User: A leucine sits on the helix just past the CGPC redox motif of this thioredoxin, from a candidate-phylum bacterium. How does our nanobody meet it?

The target: MLEAISKTNFKNEVLQNPNLVLVDYWSPTCGPCDLYNEVLGNYKNPKITNLKVYKVNVDEEIELADQEQILVLPTTKIYAAGQCLKTILGVQNKTDLDTILEKLRLG

The starting nanobody: QVQLQESGGGLVQPGGSLRLSCAASGSTSSIAVMGWYRQAPGKQRELVAAINSRGRTAYADSVKGRFTISRDNAKNTVYLQMNSLKPEDTAVYYCTAFNYSDNKEYWGQGTQVTVSS

Reply: Every structure and outcome here is a computed prediction, with no binding measurement behind it. Numbering runs sequentially along each chain, not by an antibody scheme.

That leucine, target L35, lies against binder V33, A50 and N52. Nearby, the binder's CDR2 loop meets the acidic target residues D34 and E38, while CDR3 and the framework reach target V39, N42 and N93 through D96.

User: In round one, does S53R/A58K bind more tightly or more loosely than the start?

Reply: Far more loosely, by prediction. Binder S53 only grazes target E38, while A58 nestles against target P32 and V91. The variant has no reliable pose. A long, charged lysine may suit that nonpolar spot poorly, but either substitution could be responsible.

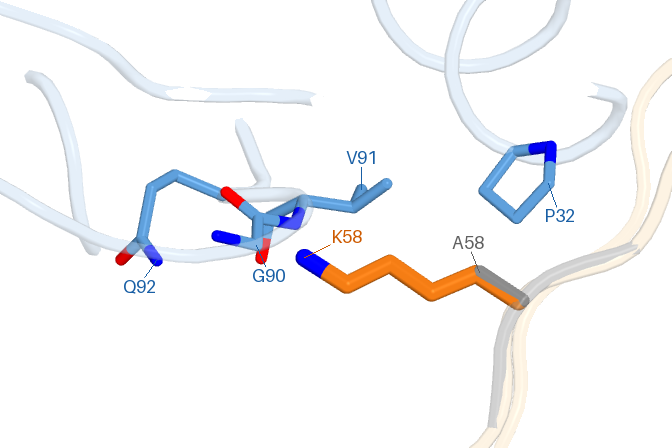
A58K overlaid on the earlier pose near target P32 and V91, with the old side chain gray, the new orange and the target blue. In every panel, a dashed line is a polar contact in that particular model; only those that persist from model to model count as bonds in the text.

User: Does F98N improve binding?

Reply: No, predicted binding declines sharply. In CDR3, F98 rests on target V39, N42 and K94. Small, polar asparagine probably cannot cover that surface, and no dependable pose emerges.

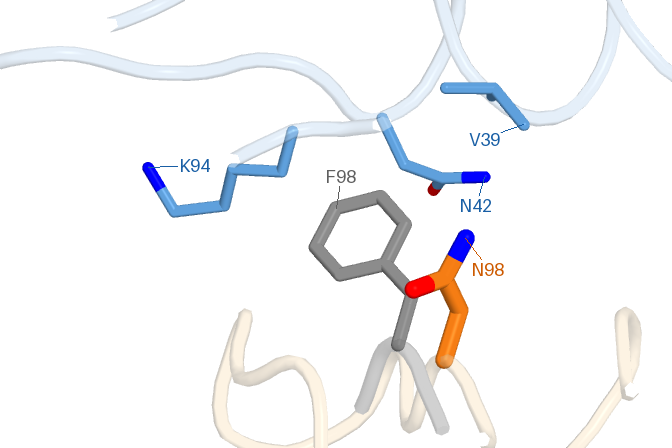
F98N beside target V39, N42 and K94.

User: Is R54K/R56Q a weaker or stronger partner?

Reply: Much weaker, the model suggests. Binder R54 forms salt bridges with target D34 and E38, and R56 leans on D34. Lysine keeps the charge but lacks arginine's broad hydrogen-bonding tip, and glutamine is neutral. Either might explain why the pose becomes uncertain.

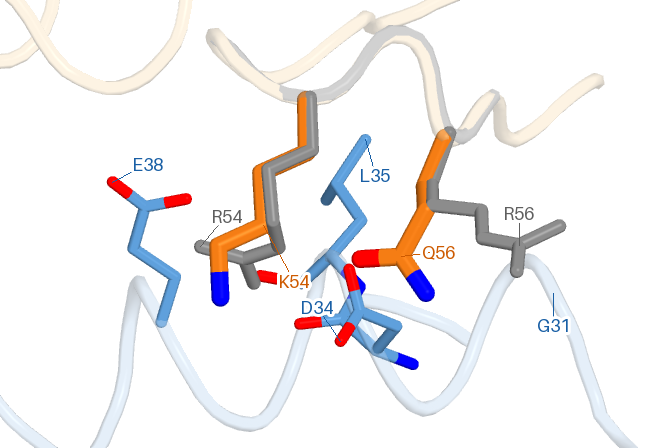
R54K/R56Q overlaid on the earlier pose near target D34 and E38.

User: With R56H/K104T, is binding tightened or loosened?

Reply: Tightened, in the prediction, and this becomes the running best. H56 keeps arginine's contact with target D34 and adds a hydrogen bond to it. CDR3 position 104 only brushes target K94, before and after. The new bond is a plausible cause, though the substitutions are not tested separately.

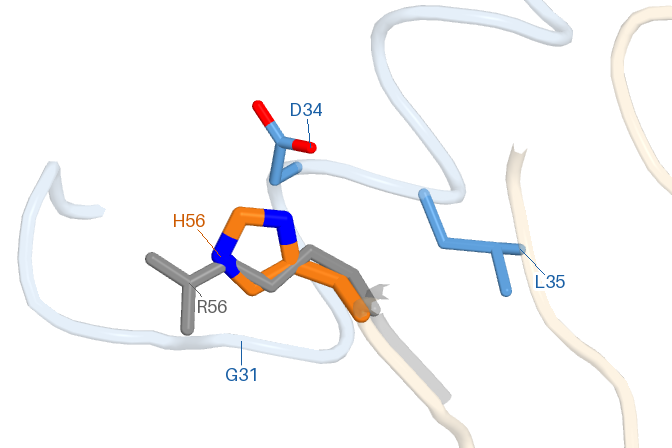
R56H beside target G31, D34 and L35.

User: Does Y100Q bind more tightly or more loosely than that?

Reply: More tightly, as modelled, so it joins the running best. In CDR3, Y100 lies against target N42, whereas Q100 hydrogen-bonds to the backbone of target E38. Binder N103 and E105 gain hydrogen bonds to the backbones of target N42 and K94, respectively, while some packing on target V39, N42 and K44 disappears. The slimmer amide may let the loop settle closer to the target's main chain.

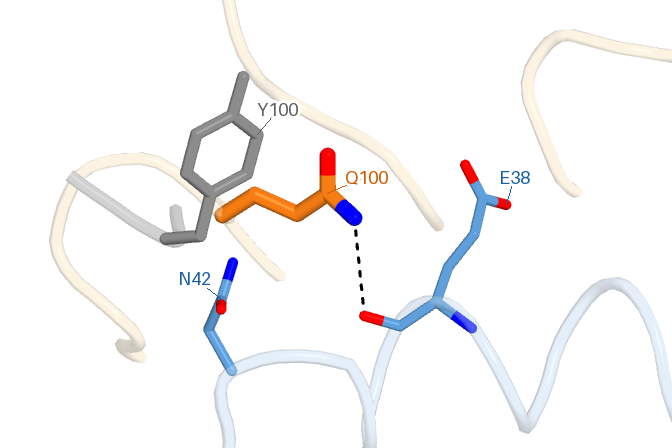
Y100Q beside target E38 and N42.

User: Does N52T/H56R improve on the running best?

Reply: No, computed binding falls steeply. Binder N52 hydrogen-bonds to target D34 and E38 and touches L35, while H56 bonds to D34 and rests on G31. No convincing pose remains. Threonine may be too short to span the acids, but reversing the histidine substitution could also contribute.

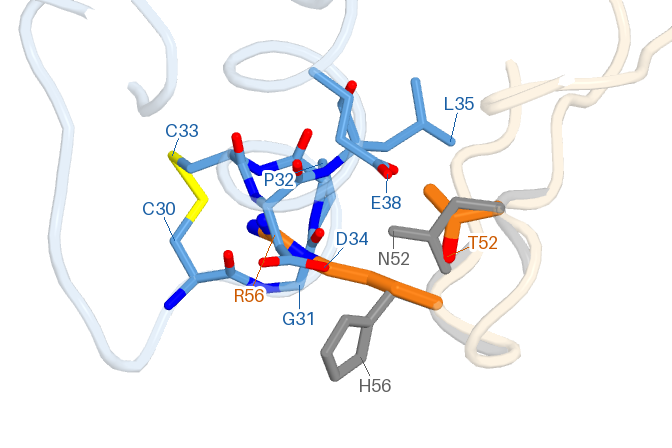
N52T/H56R overlaid on the earlier pose near target G31, D34, L35 and E38.

User: Is V33I/I51K weaker or stronger?

Reply: Far weaker, it is predicted. V33, in CDR1, sits against target L35, which binder I51 scarcely reaches. The variant finds no settled pose. Isoleucine might crowd the leucine, or lysine might disturb a position that usually faces the nanobody's core.

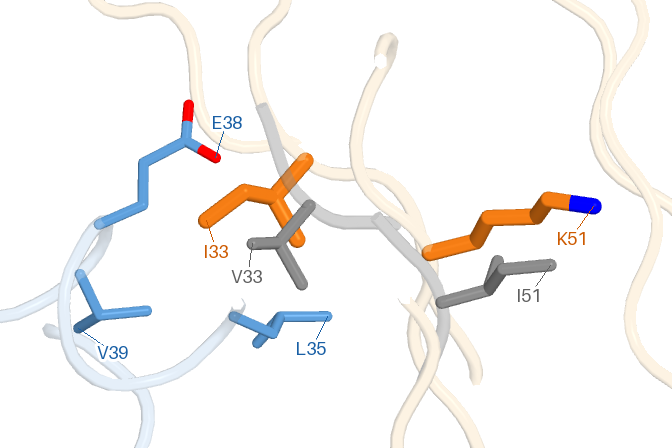
V33I/I51K near target L35, E38 and V39.

User: Does H56G/E105R tighten or loosen binding?

Reply: It loosens it greatly, going by the model. Glycine removes the side chain that bonds to target D34. In CDR3, E105 lies along target N93 and K94 and bonds to the K94 backbone, so arginine would put like charges together. With no trustworthy pose, the two effects cannot be separated.

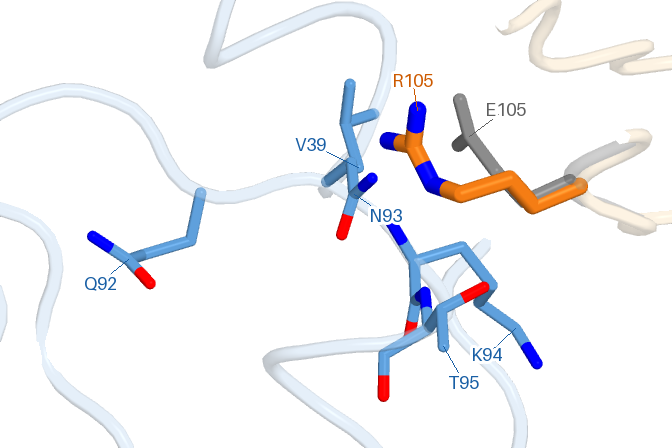
E105R overlaid on the earlier pose near target N93, K94 and T95.

User: Does H56G/T57W bind more tightly or more loosely?

Reply: Much more loosely, by prediction. G56 loses the hydrogen bond to target D34, and W57, like threonine, only skims target G31 and P32, now also L35. Binder Q100 and N103 lose their bonds to the target's E38 and N42 backbone, and A58 leaves target V91. New N103 packing on target K44 and K94 apparently does not compensate.

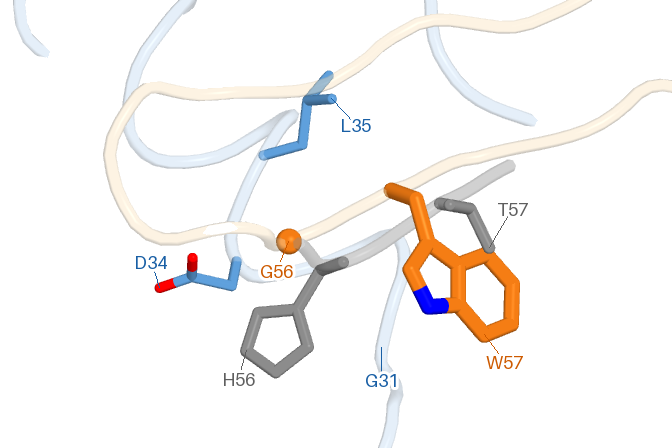
H56G/T57W beside target G31, D34 and L35.

User: Does A50F/T57F improve binding?

Reply: No, expected binding drops a long way. Binder F50 keeps alanine's contact with target L35 and also reaches N93, while position 57 stays marginal. Binder Y37 and E105 gain hydrogen bonds to target D96 and N93, but the CDR3 bonds to the target's N42 and K94 backbone vanish. The added bulk may shift the nanobody, so new contacts need not mean a better fit.

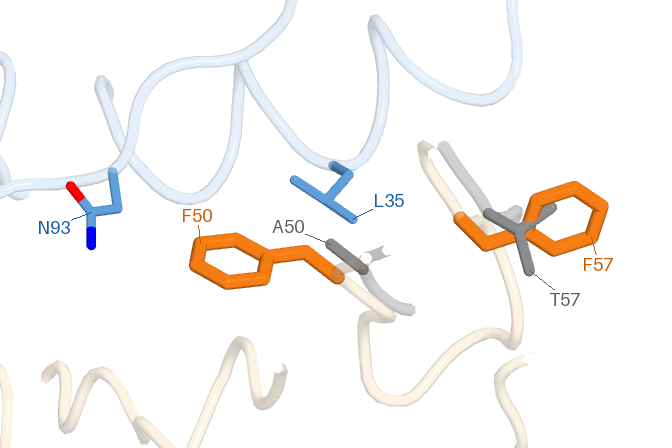
A50F/T57F beside target L35 and N93.

User: Is A58F/F98T weaker or stronger?

Reply: Considerably weaker, as computed. Binder A58 fits against target P32 and V91, where a ring may be too large, and threonine takes away the ring covering target V39 and K94. No reliable pose results. Losing F98 could suffice, judging by F98N.

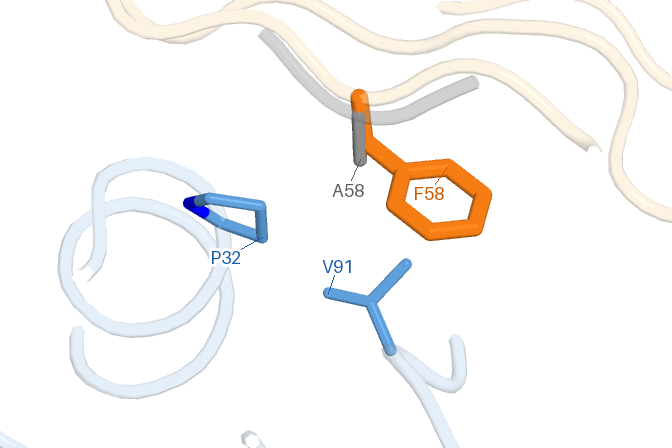
A58F overlaid on the earlier pose near target P32 and V91.

User: With H56R/N99D, is binding tightened or loosened?

Reply: Greatly loosened, in the model. The nanobody docks differently, with R56 forming a salt bridge to target D66 in place of histidine's contacts with G31 and D34. CDR3 position 99 has no steady target contact either way. Since the start holds the original pose with R56, arginine alone may not explain the move.

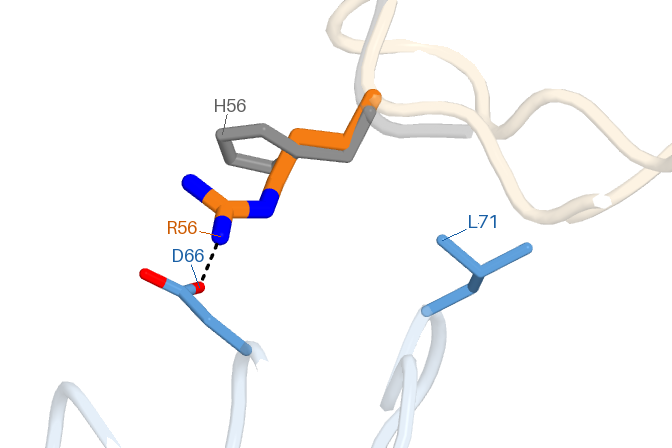
H56R near target D66 and L71, with the old binder laid onto the new pose.

User: Does V33D bind more tightly or more loosely?

Reply: Far more loosely, the prediction says. Binder V33 offers target L35 a nonpolar surface. Aspartate would bury a charge there, close to the acidic target E38, which probably explains the lack of a credible pose.

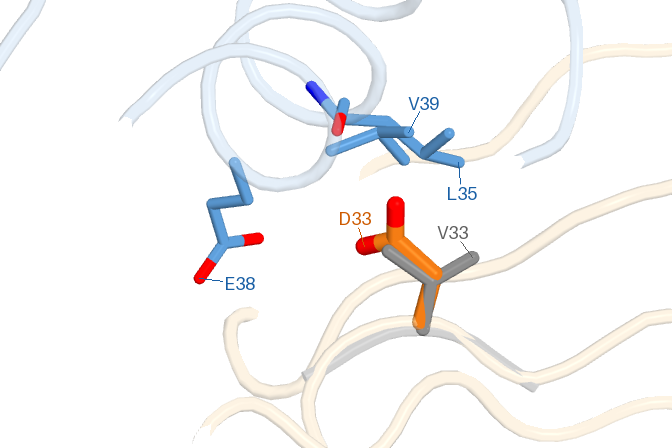
V33D overlaid on the earlier pose near target L35, E38 and V39.

User: Does N103D improve binding?

Reply: No, modelled binding declines heavily. Binder N103 hydrogen-bonds to the target's N42 backbone, touches Y43 and bonds to K94 through its own backbone. Aspartate has nearly the same shape, yet the pose becomes uncertain. Its side chain cannot donate a hydrogen bond, which would matter if the partner is a backbone carbonyl.

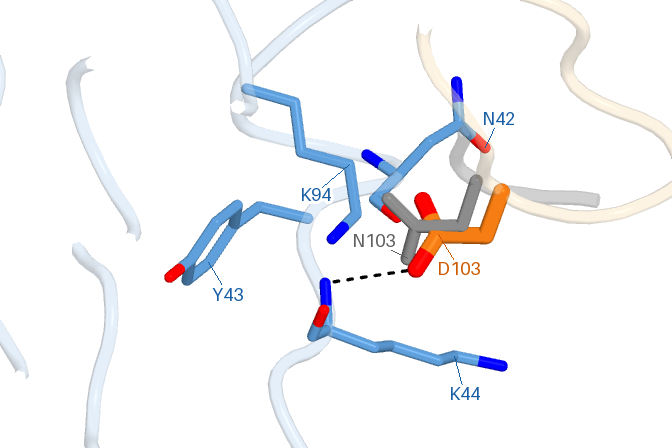
N103D beside target N42, Y43, K44 and K94.

User: Is E105P weaker or stronger?

Reply: Much weaker, by prediction. Proline removes the glutamate that lies along target N93 and bonds to the K94 backbone, and it may also distort the base of CDR3. No firm pose is found.

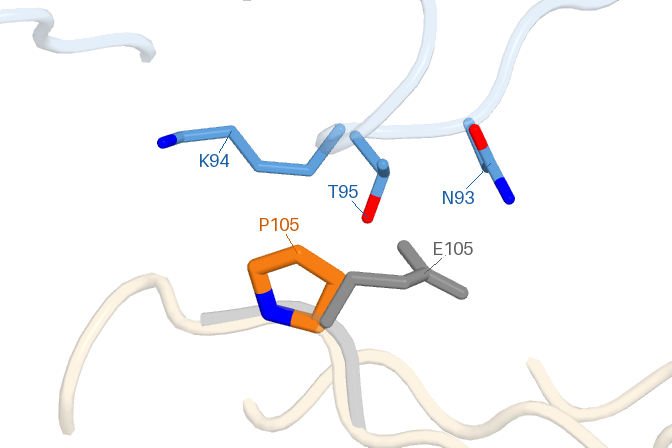
E105P overlaid on the earlier pose near target N93, K94 and T95.

User: Does F98Y tighten or loosen binding?

Reply: Seemingly neither: predicted binding is about level, and the running best keeps F98. Tyrosine covers target V39 and K94 just as phenylalanine does. The ring appears to be what counts, with the hydroxyl adding no evident benefit.

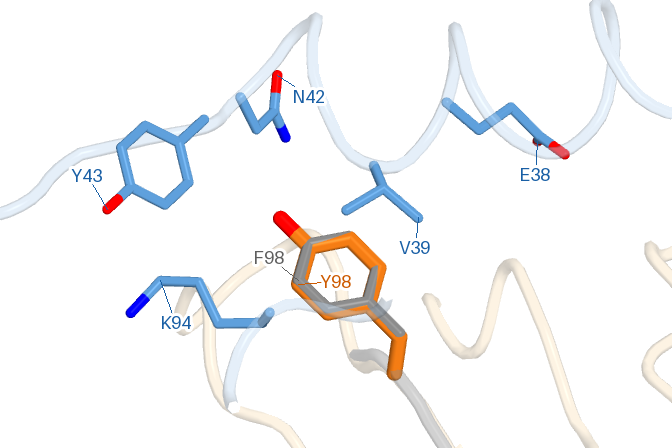
F98Y beside target V39 and K94.

User: Does E105L bind more tightly or more loosely?

Reply: Far more loosely, as computed. Leucine offers bulk beside target N93 and K94, but lacks glutamate's charge and hydrogen-bond acceptors, and no dependable pose appears. Along with the proline result, this suggests the position needs its polar tip.

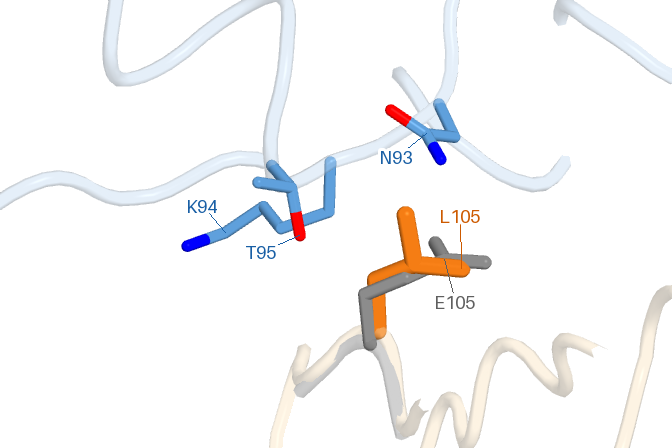
E105L overlaid on the earlier pose near target N93, K94 and T95.

User: Which design is best overall?

Reply: The one carrying R56H/Y100Q/K104T. It is predicted to bind far better than the start, with moderate confidence in its interface.

Its sequence: QVQLQESGGGLVQPGGSLRLSCAASGSTSSIAVMGWYRQAPGKQRELVAAINSRGHTAYADSVKGRFTISRDNAKNTVYLQMNSLKPEDTAVYYCTAFNQSDNTEYWGQGTQVTVSS

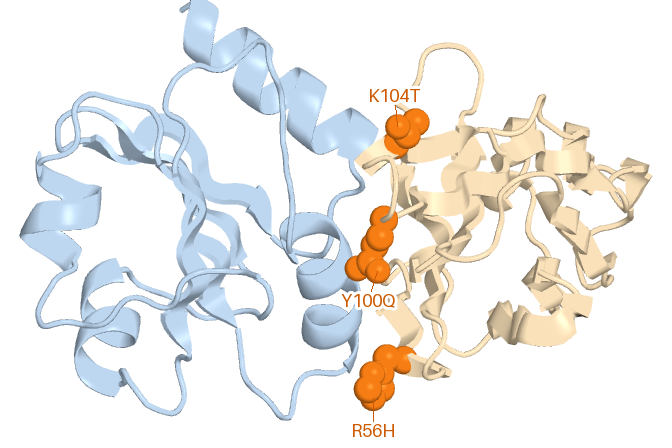
The final complex, with the target pale blue, the binder pale orange and side chains that differ from the start as orange spheres.

User: What does this target want from a binder?

Reply: The predictions favor compact nonpolar side chains at binder V33 and A50 against target L35, and at A58 against target P32 and V91. Target D34 and E38 suit hydrogen-bond donors and positive charge, supplied by binder N52, R54 and H56. Most of that evidence comes from paired substitutions, so individual roles are inferred.

In CDR3, they favor an aromatic ring at 98 over target V39 and K94, amides at Q100 and N103 for the target's E38 and N42 backbone, and glutamate at 105 beside target N93 and K94. Framework Y37, R45 and W107 meet target N93, D96 and T95, respectively, though none is varied.

The predictions argue against aspartate at binder 33 or 103, a small polar residue at 98, and replacing E105. More tentatively, they disfavor glycine at 56 and added bulk at 50, 57 or 58.